Client: The target is a Sel1 repeat protein from Haemophilus.

Target sequence: MRFTKTLFTTALLGASIFSFQSTAWADTLEQQFQQGSEATTRGDYQTTFKFLLPLAEQGNAEAQLMLGVMYARGIGVKQDDFEAVKWYRQAAEQGYANAQAILGFSYLLGQSGVQVNKSLAKEWFGKACDNGDQNGCEYYGKLNRGEL

Starting binder: QKLSSKARKIFRRYVQRVADAVFKILEGEVALALADDDDSEELEEILEEFEEELEELFGDDDEIKKILKALAQ

In silico complex, binder last:
């Protein structure tokens, strides 16, 4: 009886708290975005990474691309090609054309922790082209014609 | 759960500019890979064009300039 009343009271308060937390969460998220933007402006890329990571983990393809770039070049984090290709692939598998083109280049050049594989490069460039990336179209064509 | 509509548009535009910079670097690396190693004038021209394109596209954006400096290392 006490345990059941406690759960009921907690659920009712949780609904009220959830409503206020949802509003406060939206404001906090906007404040965190502004703080991340300001950190990027001043070159504090470790702080930039801190604000991008939760977005990327939640499936935001743009944030995943940004983490891929940061790991590939050691911006705000220690350079790590394995992490770079991992984040690029997650964004690319969501259909983000820019990430698909970057994976195409990665396989074409043997960068970001992968070995040269022109067949995989052509496949990713083709997907990028289908999703509107002009580099994808251009490099798919070049590979198809044997020019690379 | 989501950024505001305004913040998400700003973020997407910023990420697109970063992606454009990365593409220019990658295109330059392909051009260098295809260039004749013995033709120093060709190599120098590729590098000069690369630097000029980056400045034209991103020279008025201090945030992107800082990222470009990090990307170029």
């Amino acid at each position: 009886m006490r345990f059941t009343k406690t759960l009921f009271t907690t659920a009712l308060l949780g609904a009220s708290i959830f409503s206020f937390q949802s509003t406060a969460w939206a404001d906090t998220l906007e404040q965190q975005f502004q703080q991340g933007s300001e950190a990027t402006t001043r070159g504090d890329y470790q702080t930039t990474f801190k604000f991008l990571l939760p977005l990327a983990e939640q499936g935001n393809a743009e944030a995943q691309l940004m983490l891929g770039v940061m790991y590939a070049r050691g911006i705000g984090v220690k350079q790590d090609d394995f992490e770079a290709v991992k984040w690029y692939r997650q964004a690319a598998e969501q259909g983000y054309a820019n990430a698909q083109a970057i994976l195409g280049f990665s396989y074409l050049l043997g960068q970001s922790g992968v070995q040269v594989n022109k067949s995989l490069a052509k496949e990713w460039f083709g997907k990028a082209c289908d999703n509107g990336d002009q580099n994808g179209c251009e490099y798919y064509g070049k590979l198809n014609r044997g020019e690379l | 759960q989501k950024l505001s509509s305004k913040a998400r548009k700003i973020f997407r535009r910023y990420v697109q500019r970063v992606a454009d910079a990365v593409f220019k670097i990658l295109e330059g690396e392909v051009a260098l890979a295809l260039a004749d190693d013995d033709d120093s004038e060709e190599l120098e021209e590729i590098l000069e064009e690369f630097e000029e394109e980056l400045e034209e596209l991103f020279g008025d954006d201090d945030e992107i300039k800082k990222i470009l400096k990090a990307l170029a290392q």

Consultant: All the structures and binding effects we discuss are computed predictions, not measurements.

Client: Is the binder's Ala19Val variant predicted to bind the target more strongly?

Consultant: No, it appears comparable in the predictions. Ala19, in the binder's first helix, rests against target Asn98. Valine adds nonpolar bulk and the pose shifts, but it finds no new partner. The starting design remains the template, the one on which substitutions are made.

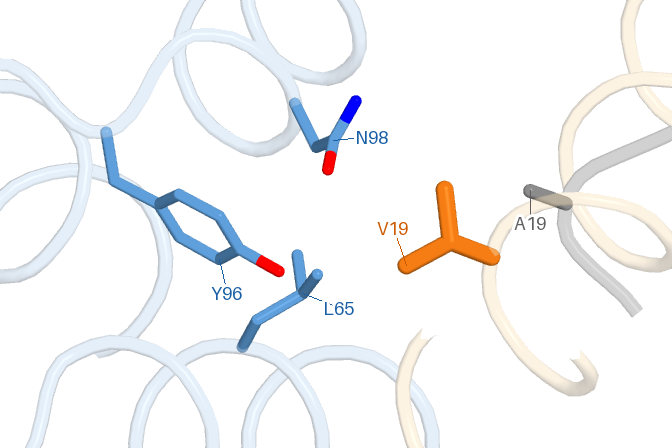
Ala19Val, with the old side chain in gray, the new one in orange, and target Leu65, Tyr96 and Asn98 in blue. In every panel, a dashed line is a polar contact in that particular model; the text counts only contacts that most of the models share.

Client: Characterise the binding outcome of Leu26Met, Val30Thr and Leu34Phe together.

Consultant: Predicted binding is impaired. All lie in the first helix. In a shifted pose, Met26 keeps target Phe105 and adds Ile102, while Phe34 stays against target Leu148. Thr30 also meets Leu148, but gives up valine's contacts with target Phe105, Leu109 and Tyr139. A polar threonine may suit that hydrophobic patch poorly, though this design does not isolate it.

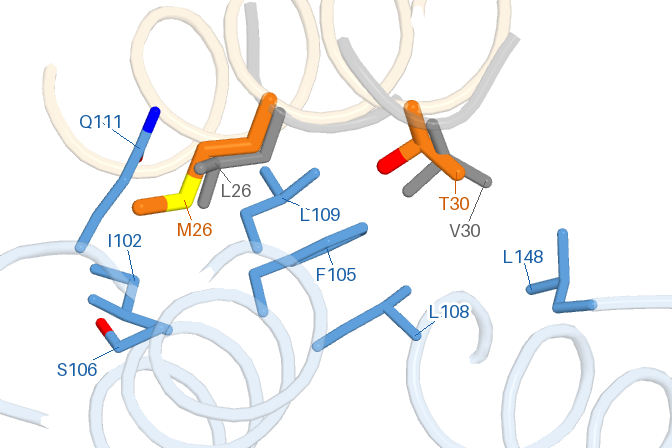
Val30Thr and Leu26Met near target Ile102, Phe105, Leu109 and Leu148, with the old binder laid onto the new pose.

Client: Does Val15Arg weaken binding?

Consultant: Yes, it is predicted to weaken it greatly. Val15, in the first helix, lies against target Glu62 and Met66. Arginine might seem a good partner for the glutamate, but the variant cannot be placed reliably on the target. Plausibly, the long, charged side chain does not fit this space.

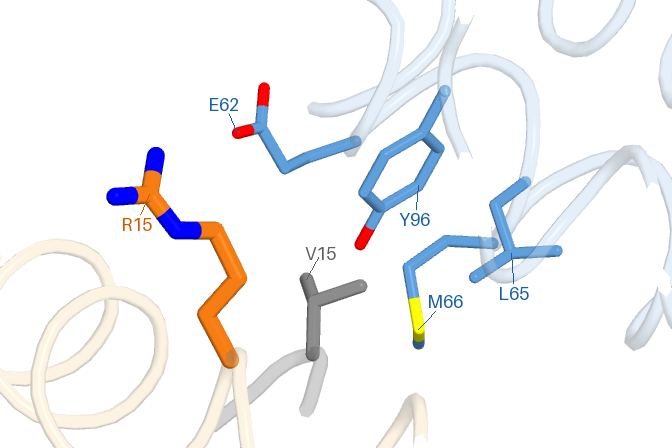
Val15Arg laid onto the earlier pose, with target Glu62, Leu65, Met66 and Tyr96.

Client: Summarise the binding consequence of Gln16Lys, Val18Ile and Glu63Ala.

Consultant: Reduced binding is predicted. In the first helix, Lys16 loses glutamine's hydrogen bond to target Asn98, while Ile18 still meets target Met66. Binder position 63, in the third helix, only grazes the target either way. The pose shifts: binder Ser4 gains a backbone hydrogen bond to target Glu30, but binder Val30 and Leu71 leave target Tyr139 and Ile75, respectively. Any of these losses could contribute.

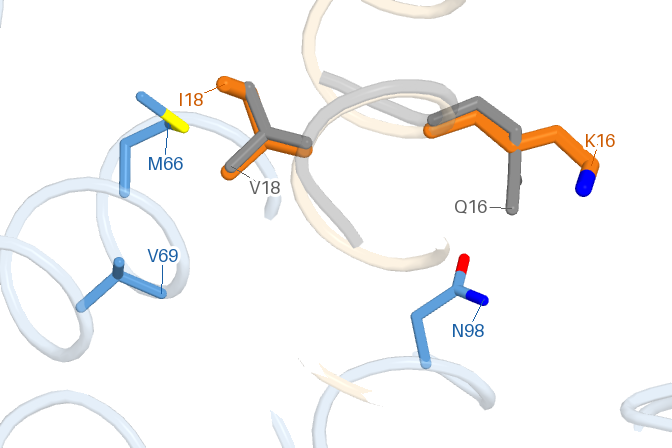
Val18Ile and Gln16Lys with target Met66, Val69 and Asn98.

Client: Is the design with Lys2Ser, Val18Leu and Glu27Trp predicted to bind more strongly?

Consultant: No, it is predicted to bind far more weakly. In the template, Lys2 in the opening loop brushes target Leu29. Along the first helix, Val18 contacts target Met66, and Glu27 skims target Phe105, Asn135 and Tyr139. The variant has no dependable pose, so its contacts cannot show which substitution is responsible.

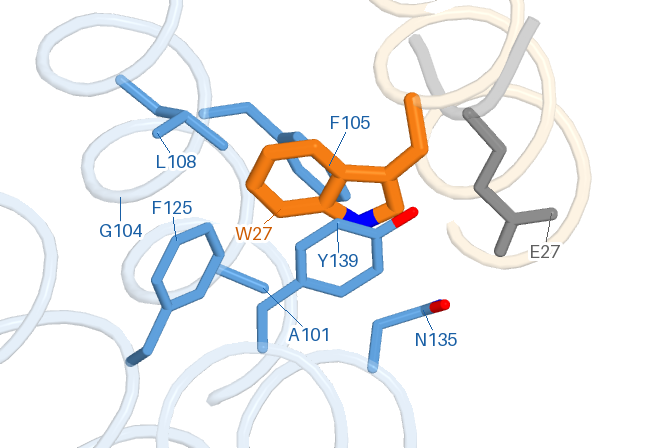
Glu27Trp laid onto the earlier pose, with target residues including Phe105, Asn135 and Tyr139.

Client: How would you characterise the outcome of Ala72Glu?

Consultant: Predicted binding is greatly improved, and this design becomes the template. Neither residue at this third-helix position holds a steady target contact, so the effect seems indirect. The binder settles differently: its Tyr14 meets target Met66, and in its second helix Glu51 forms a salt bridge with target Arg73 while Leu54 meets target Val69. Binder Ile10 and Leu71 leave target Phe33 and Ile75, respectively. Engaging the second helix may explain the gain, but the contacts do not reveal why glutamate favors this pose.

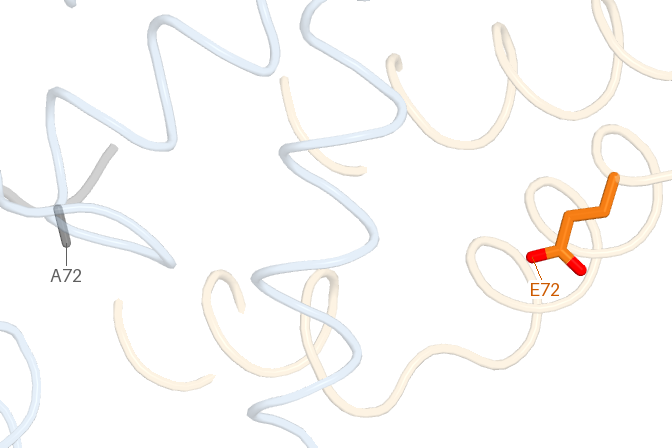
Ala72Glu, with the old binder laid onto the new pose and no target residue close enough to draw.

Client: Does Gln1Met weaken binding?

Consultant: No, modelled binding looks unaffected. Gln1, at the tip of the opening loop, only brushes target Leu55 and Gln58. Methionine lies against target Pro54 and Leu55, with a backbone hydrogen bond to Gln58. Chain ends are often mobile, which may limit the value of these contacts. The template keeps glutamine.

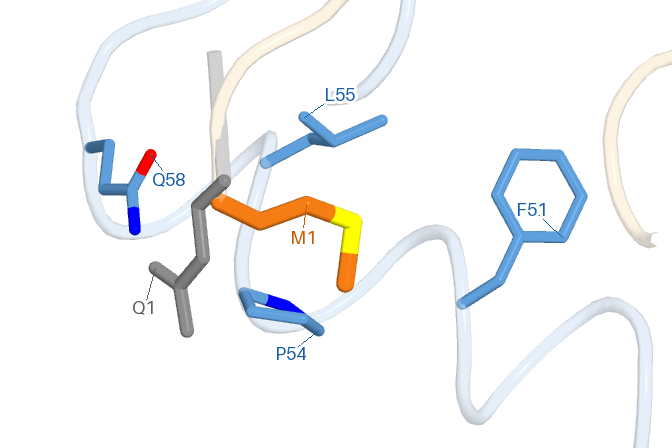
Gln1Met with target Phe51, Pro54, Leu55 and Gln58.

Client: Summarise the consequence of combining Gln1Met, Tyr14Leu and Glu27Lys.

Consultant: Predicted binding is unaltered, so the template stands. Met1 repeats those contacts, and Leu14 in the first helix preserves tyrosine's contact with target Met66. Binder Glu27 touches target Tyr139 but sits near the like-charged Glu138. Lysine makes a salt bridge with that glutamate, hydrogen-bonds to target Asn135 and lies along target Phe105 and Tyr139. The charges match better, yet the combination shows no net gain.

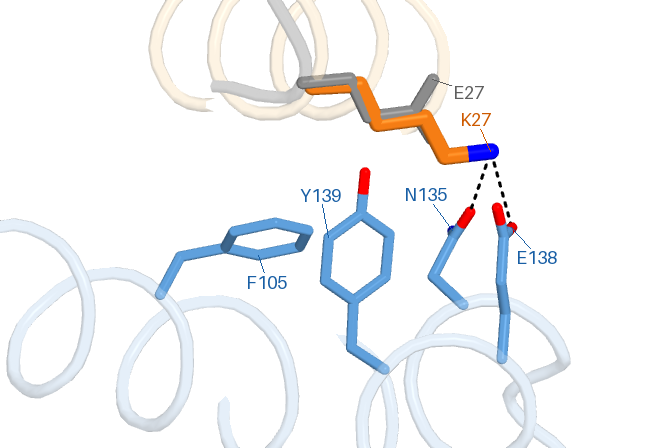
Glu27Lys with target Phe105, Asn135, Glu138 and Tyr139.

Client: Is the Ala19Val, Leu34Gln and Asp61Glu variant predicted to bind more strongly?

Consultant: Yes, stronger binding is predicted, and all three join Glu72 in the template. Val19 now reaches target Leu65 as well as Asn98. Where Leu34 grazed target Leu148, glutamine hydrogen-bonds to the backbone of target Glu147. In the third helix, Asp61 had no steady partner, whereas Glu61 touches target Asp44 despite their like charges.

Elsewhere, binder Leu3, Glu27 and Ile64 gain contacts with target Phe51, Asn135 and Thr47, respectively, while binder Leu71 leaves Phe51. No single substitution can take the credit, and Ala19Val alone made little difference on the starting design.

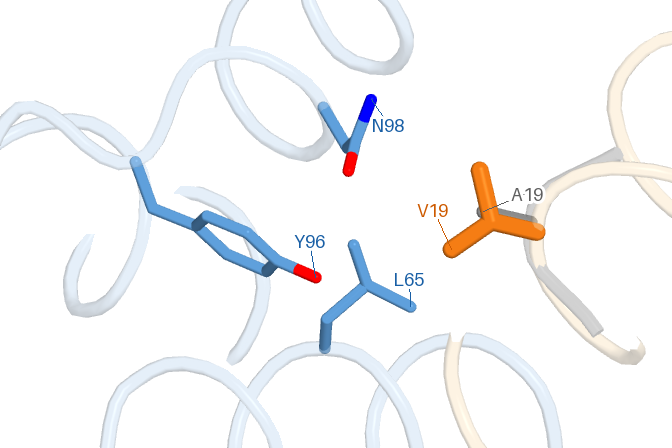
Ala19Val with target Leu65, Tyr96 and Asn98.

Client: Characterise the binding outcome of Asp62Glu.

Consultant: Binding is predicted to be unchanged. This third-helix position of the binder has no stable target contact with either acid, and the charge stays the same. Binder Leu3 loses target Phe51 at no evident cost. The template keeps aspartate.

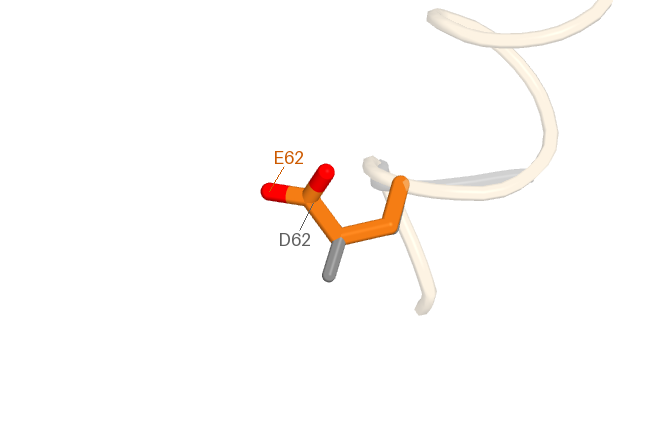
Asp62Glu, with no target residue close enough to draw.

Client: Do Leu3Tyr, Arg8His and Ile25Ser weaken binding?

Consultant: Yes, they are predicted to. Leu3 in the opening loop nestles against target Phe51 and Leu55, whereas tyrosine finds no steady partner. In the first helix, His8 loses arginine's faint contact with target Asn60, and position 25 still skims target Arg73. Binder Leu54 also trades target Ile75 for Arg73. Losing the loop's hydrophobic contacts may matter, as may serine's weaker tendency to form helices, but these effects cannot be separated.

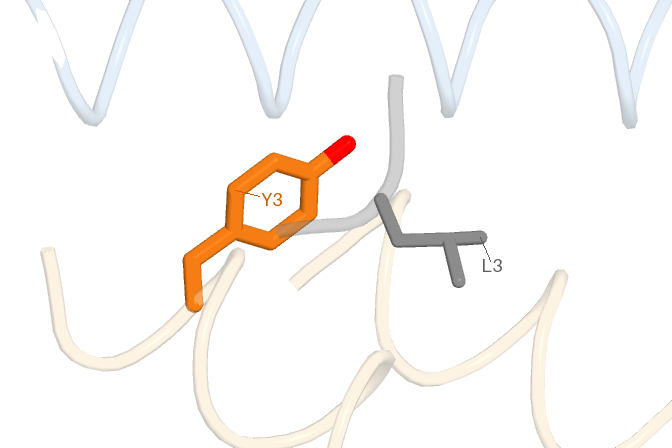
Leu3Tyr, with the old binder laid onto the new pose and no target residue near enough to draw.

Client: Summarise the binding consequence of Phe23Ile, Glu27Tyr and Glu29His.

Consultant: Predicted binding is sharply reduced. All are in the first helix. Phe23 fits among target Asn98, Ala101, Ile102, Phe105, Asp133 and Asn135, of which isoleucine retains only Phe105. His29 meets target Leu109 but forfeits glutamate's salt bridge to target Arg73 and hydrogen bond to Gln111. Tyr27 gains contacts, including a hydrogen bond to target Glu138, and the pose shifts. The losses at binder positions 23 and 29 probably outweigh the gains.

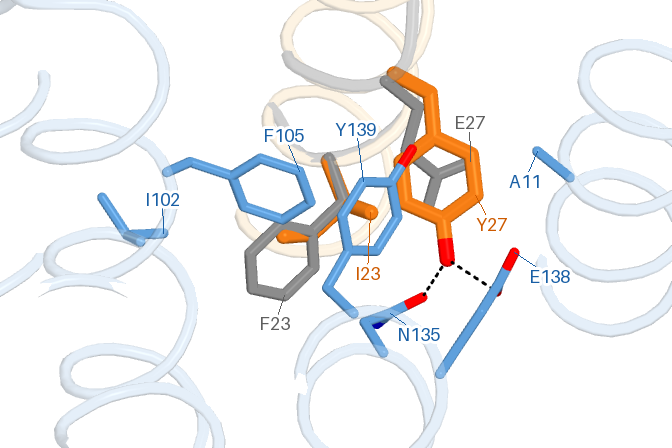
Glu27Tyr and Phe23Ile near target Ile102, Phe105, Asn135, Glu138 and Tyr139, with the old binder laid onto the new pose.

Client: Is Glu27Lys alone predicted to strengthen binding?

Consultant: No, computed binding is comparable. Lysine keeps glutamate's hydrogen bond to target Asn135 and contact with Tyr139, and adds a salt bridge to target Glu138. Pairing charges means shedding some of their surrounding water, which may cancel the benefit. Glu27 stays in the template.

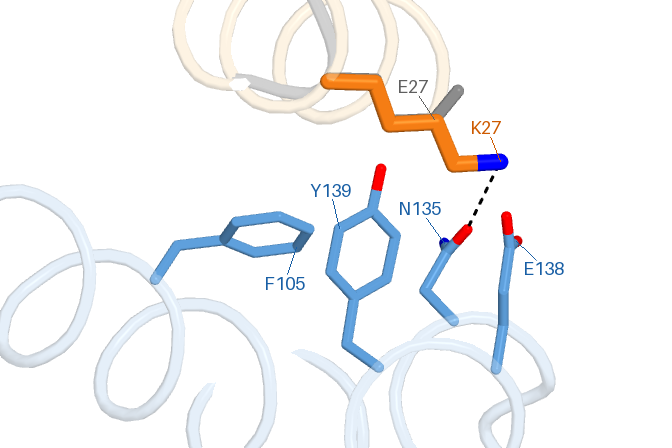
Glu27Lys beside target Phe105, Asn135, Glu138 and Tyr139.

Client: Characterise the outcome of Glu63Ala by itself.

Consultant: Predicted binding is unchanged, and so is the template. Neither side chain at this third-helix position engages the target steadily. This hints that the earlier setback with Gln16Lys and Val18Ile arose in the first helix, although the template was different then.

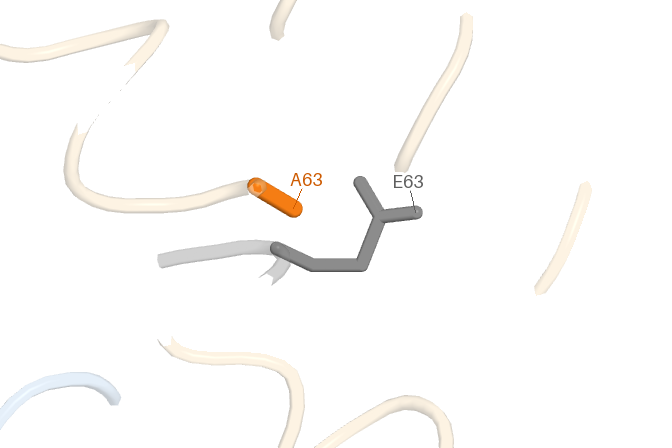
Glu63Ala, with no target residue near enough to draw.

Client: Do Gln1Met, Val15Ala and Glu27Lys weaken binding?

Consultant: No, modelled binding looks unaffected, and none is carried forward. Met1 adds contact with target Leu55, and Lys27 again pairs with target Glu138. Ala15 keeps target Glu62 but no longer reaches Met66. Meanwhile, binder Phe11 picks up target Leu55 and Met66, perhaps compensating, and binder Leu3 leaves target Phe51. In this combination, position 15 seems to tolerate a smaller side chain, in contrast to the earlier arginine.

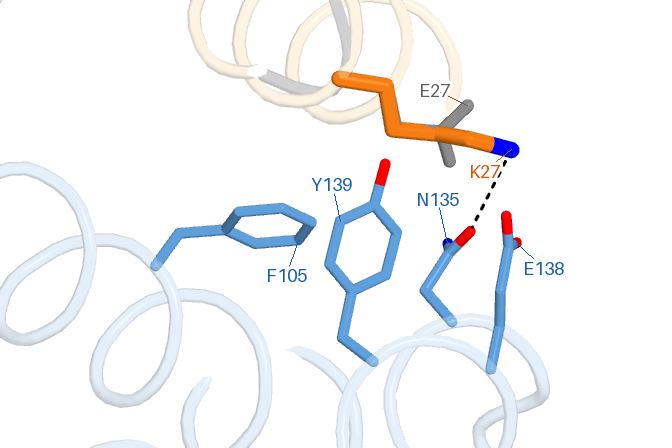
Glu27Lys with target Phe105, Asn135, Glu138 and Tyr139, the old binder laid onto the new pose.

Client: Summarise the binding consequence of Phe23Asn, Leu54Ile and Phe58Tyr.

Consultant: Reduced binding is expected. Asn23 merely grazes target Asn135, abandoning the aromatic ring's broad contacts. In the second helix, Ile54 loosens leucine's hold on target Val69 and Ile75. Tyr58 retains phenylalanine's place among target Tyr45, Met66, Val69, Met70 and Ile75, and adds a hydrogen bond to the Met66 backbone. Poorer hydrophobic packing at binder positions 23 and 54 is a likely cause, though neither is changed alone.

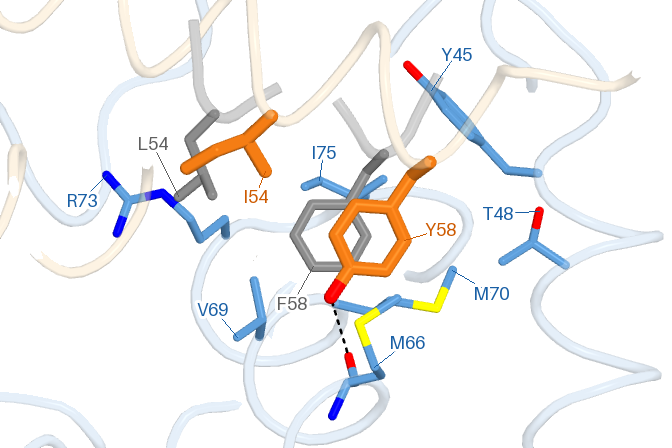
Phe58Tyr and Leu54Ile with target residues including Tyr45, Met66, Val69 and Ile75.

Client: Which design is best overall?

Consultant: The one carrying Ala19Val, Leu34Gln, Asp61Glu and Ala72Glu. It is predicted to bind far better than the starting design, and its interface is modelled with confidence.

Its sequence: QKLSSKARKIFRRYVQRVVDAVFKILEGEVALAQADDDDSEELEEILEEFEEELEELFGDEDEIKKILKALEQ

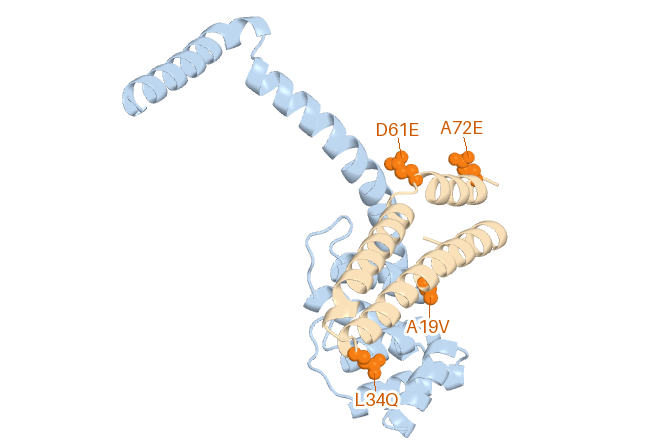
The whole final complex, with the target in pale blue, the binder in pale orange and side chains that differ from the start as orange spheres.

Client: What does this target want from a binder?

Consultant: The predictions favor a broad hydrophobic face. On the binder's first helix, aromatic Phe11 covers target Phe51 and Leu52, compact valines at 15, 18, 19 and 22 line the surface around target Leu65, Met66 and Val69, and Phe23, Leu26 and Val30 gather around target Phe105. From the second helix, Leu54 and Phe58 cover target Val69 and Ile75, while the third brings Ile64, Ile67 and Leu68 against target Phe51.

Polar side chains complete the modelled interface: binder Arg12 pairs with target Glu62, binder Glu29 and Glu51 pair with target Arg73, and binder Gln34 reaches the target backbone. Many of these roles rest on contacts alone. The only gain traced to a single substitution comes from glutamate at binder position 72, apparently through the pose.

The predictions argue against arginine at binder position 15 and, less directly, against combinations that replace Phe23 or strip the nonpolar contacts of Leu3, Val30 or Leu54. Extra contacts at position 1 or a salt bridge from position 27 bring no evident benefit, so they favor preserving the hydrophobic face first.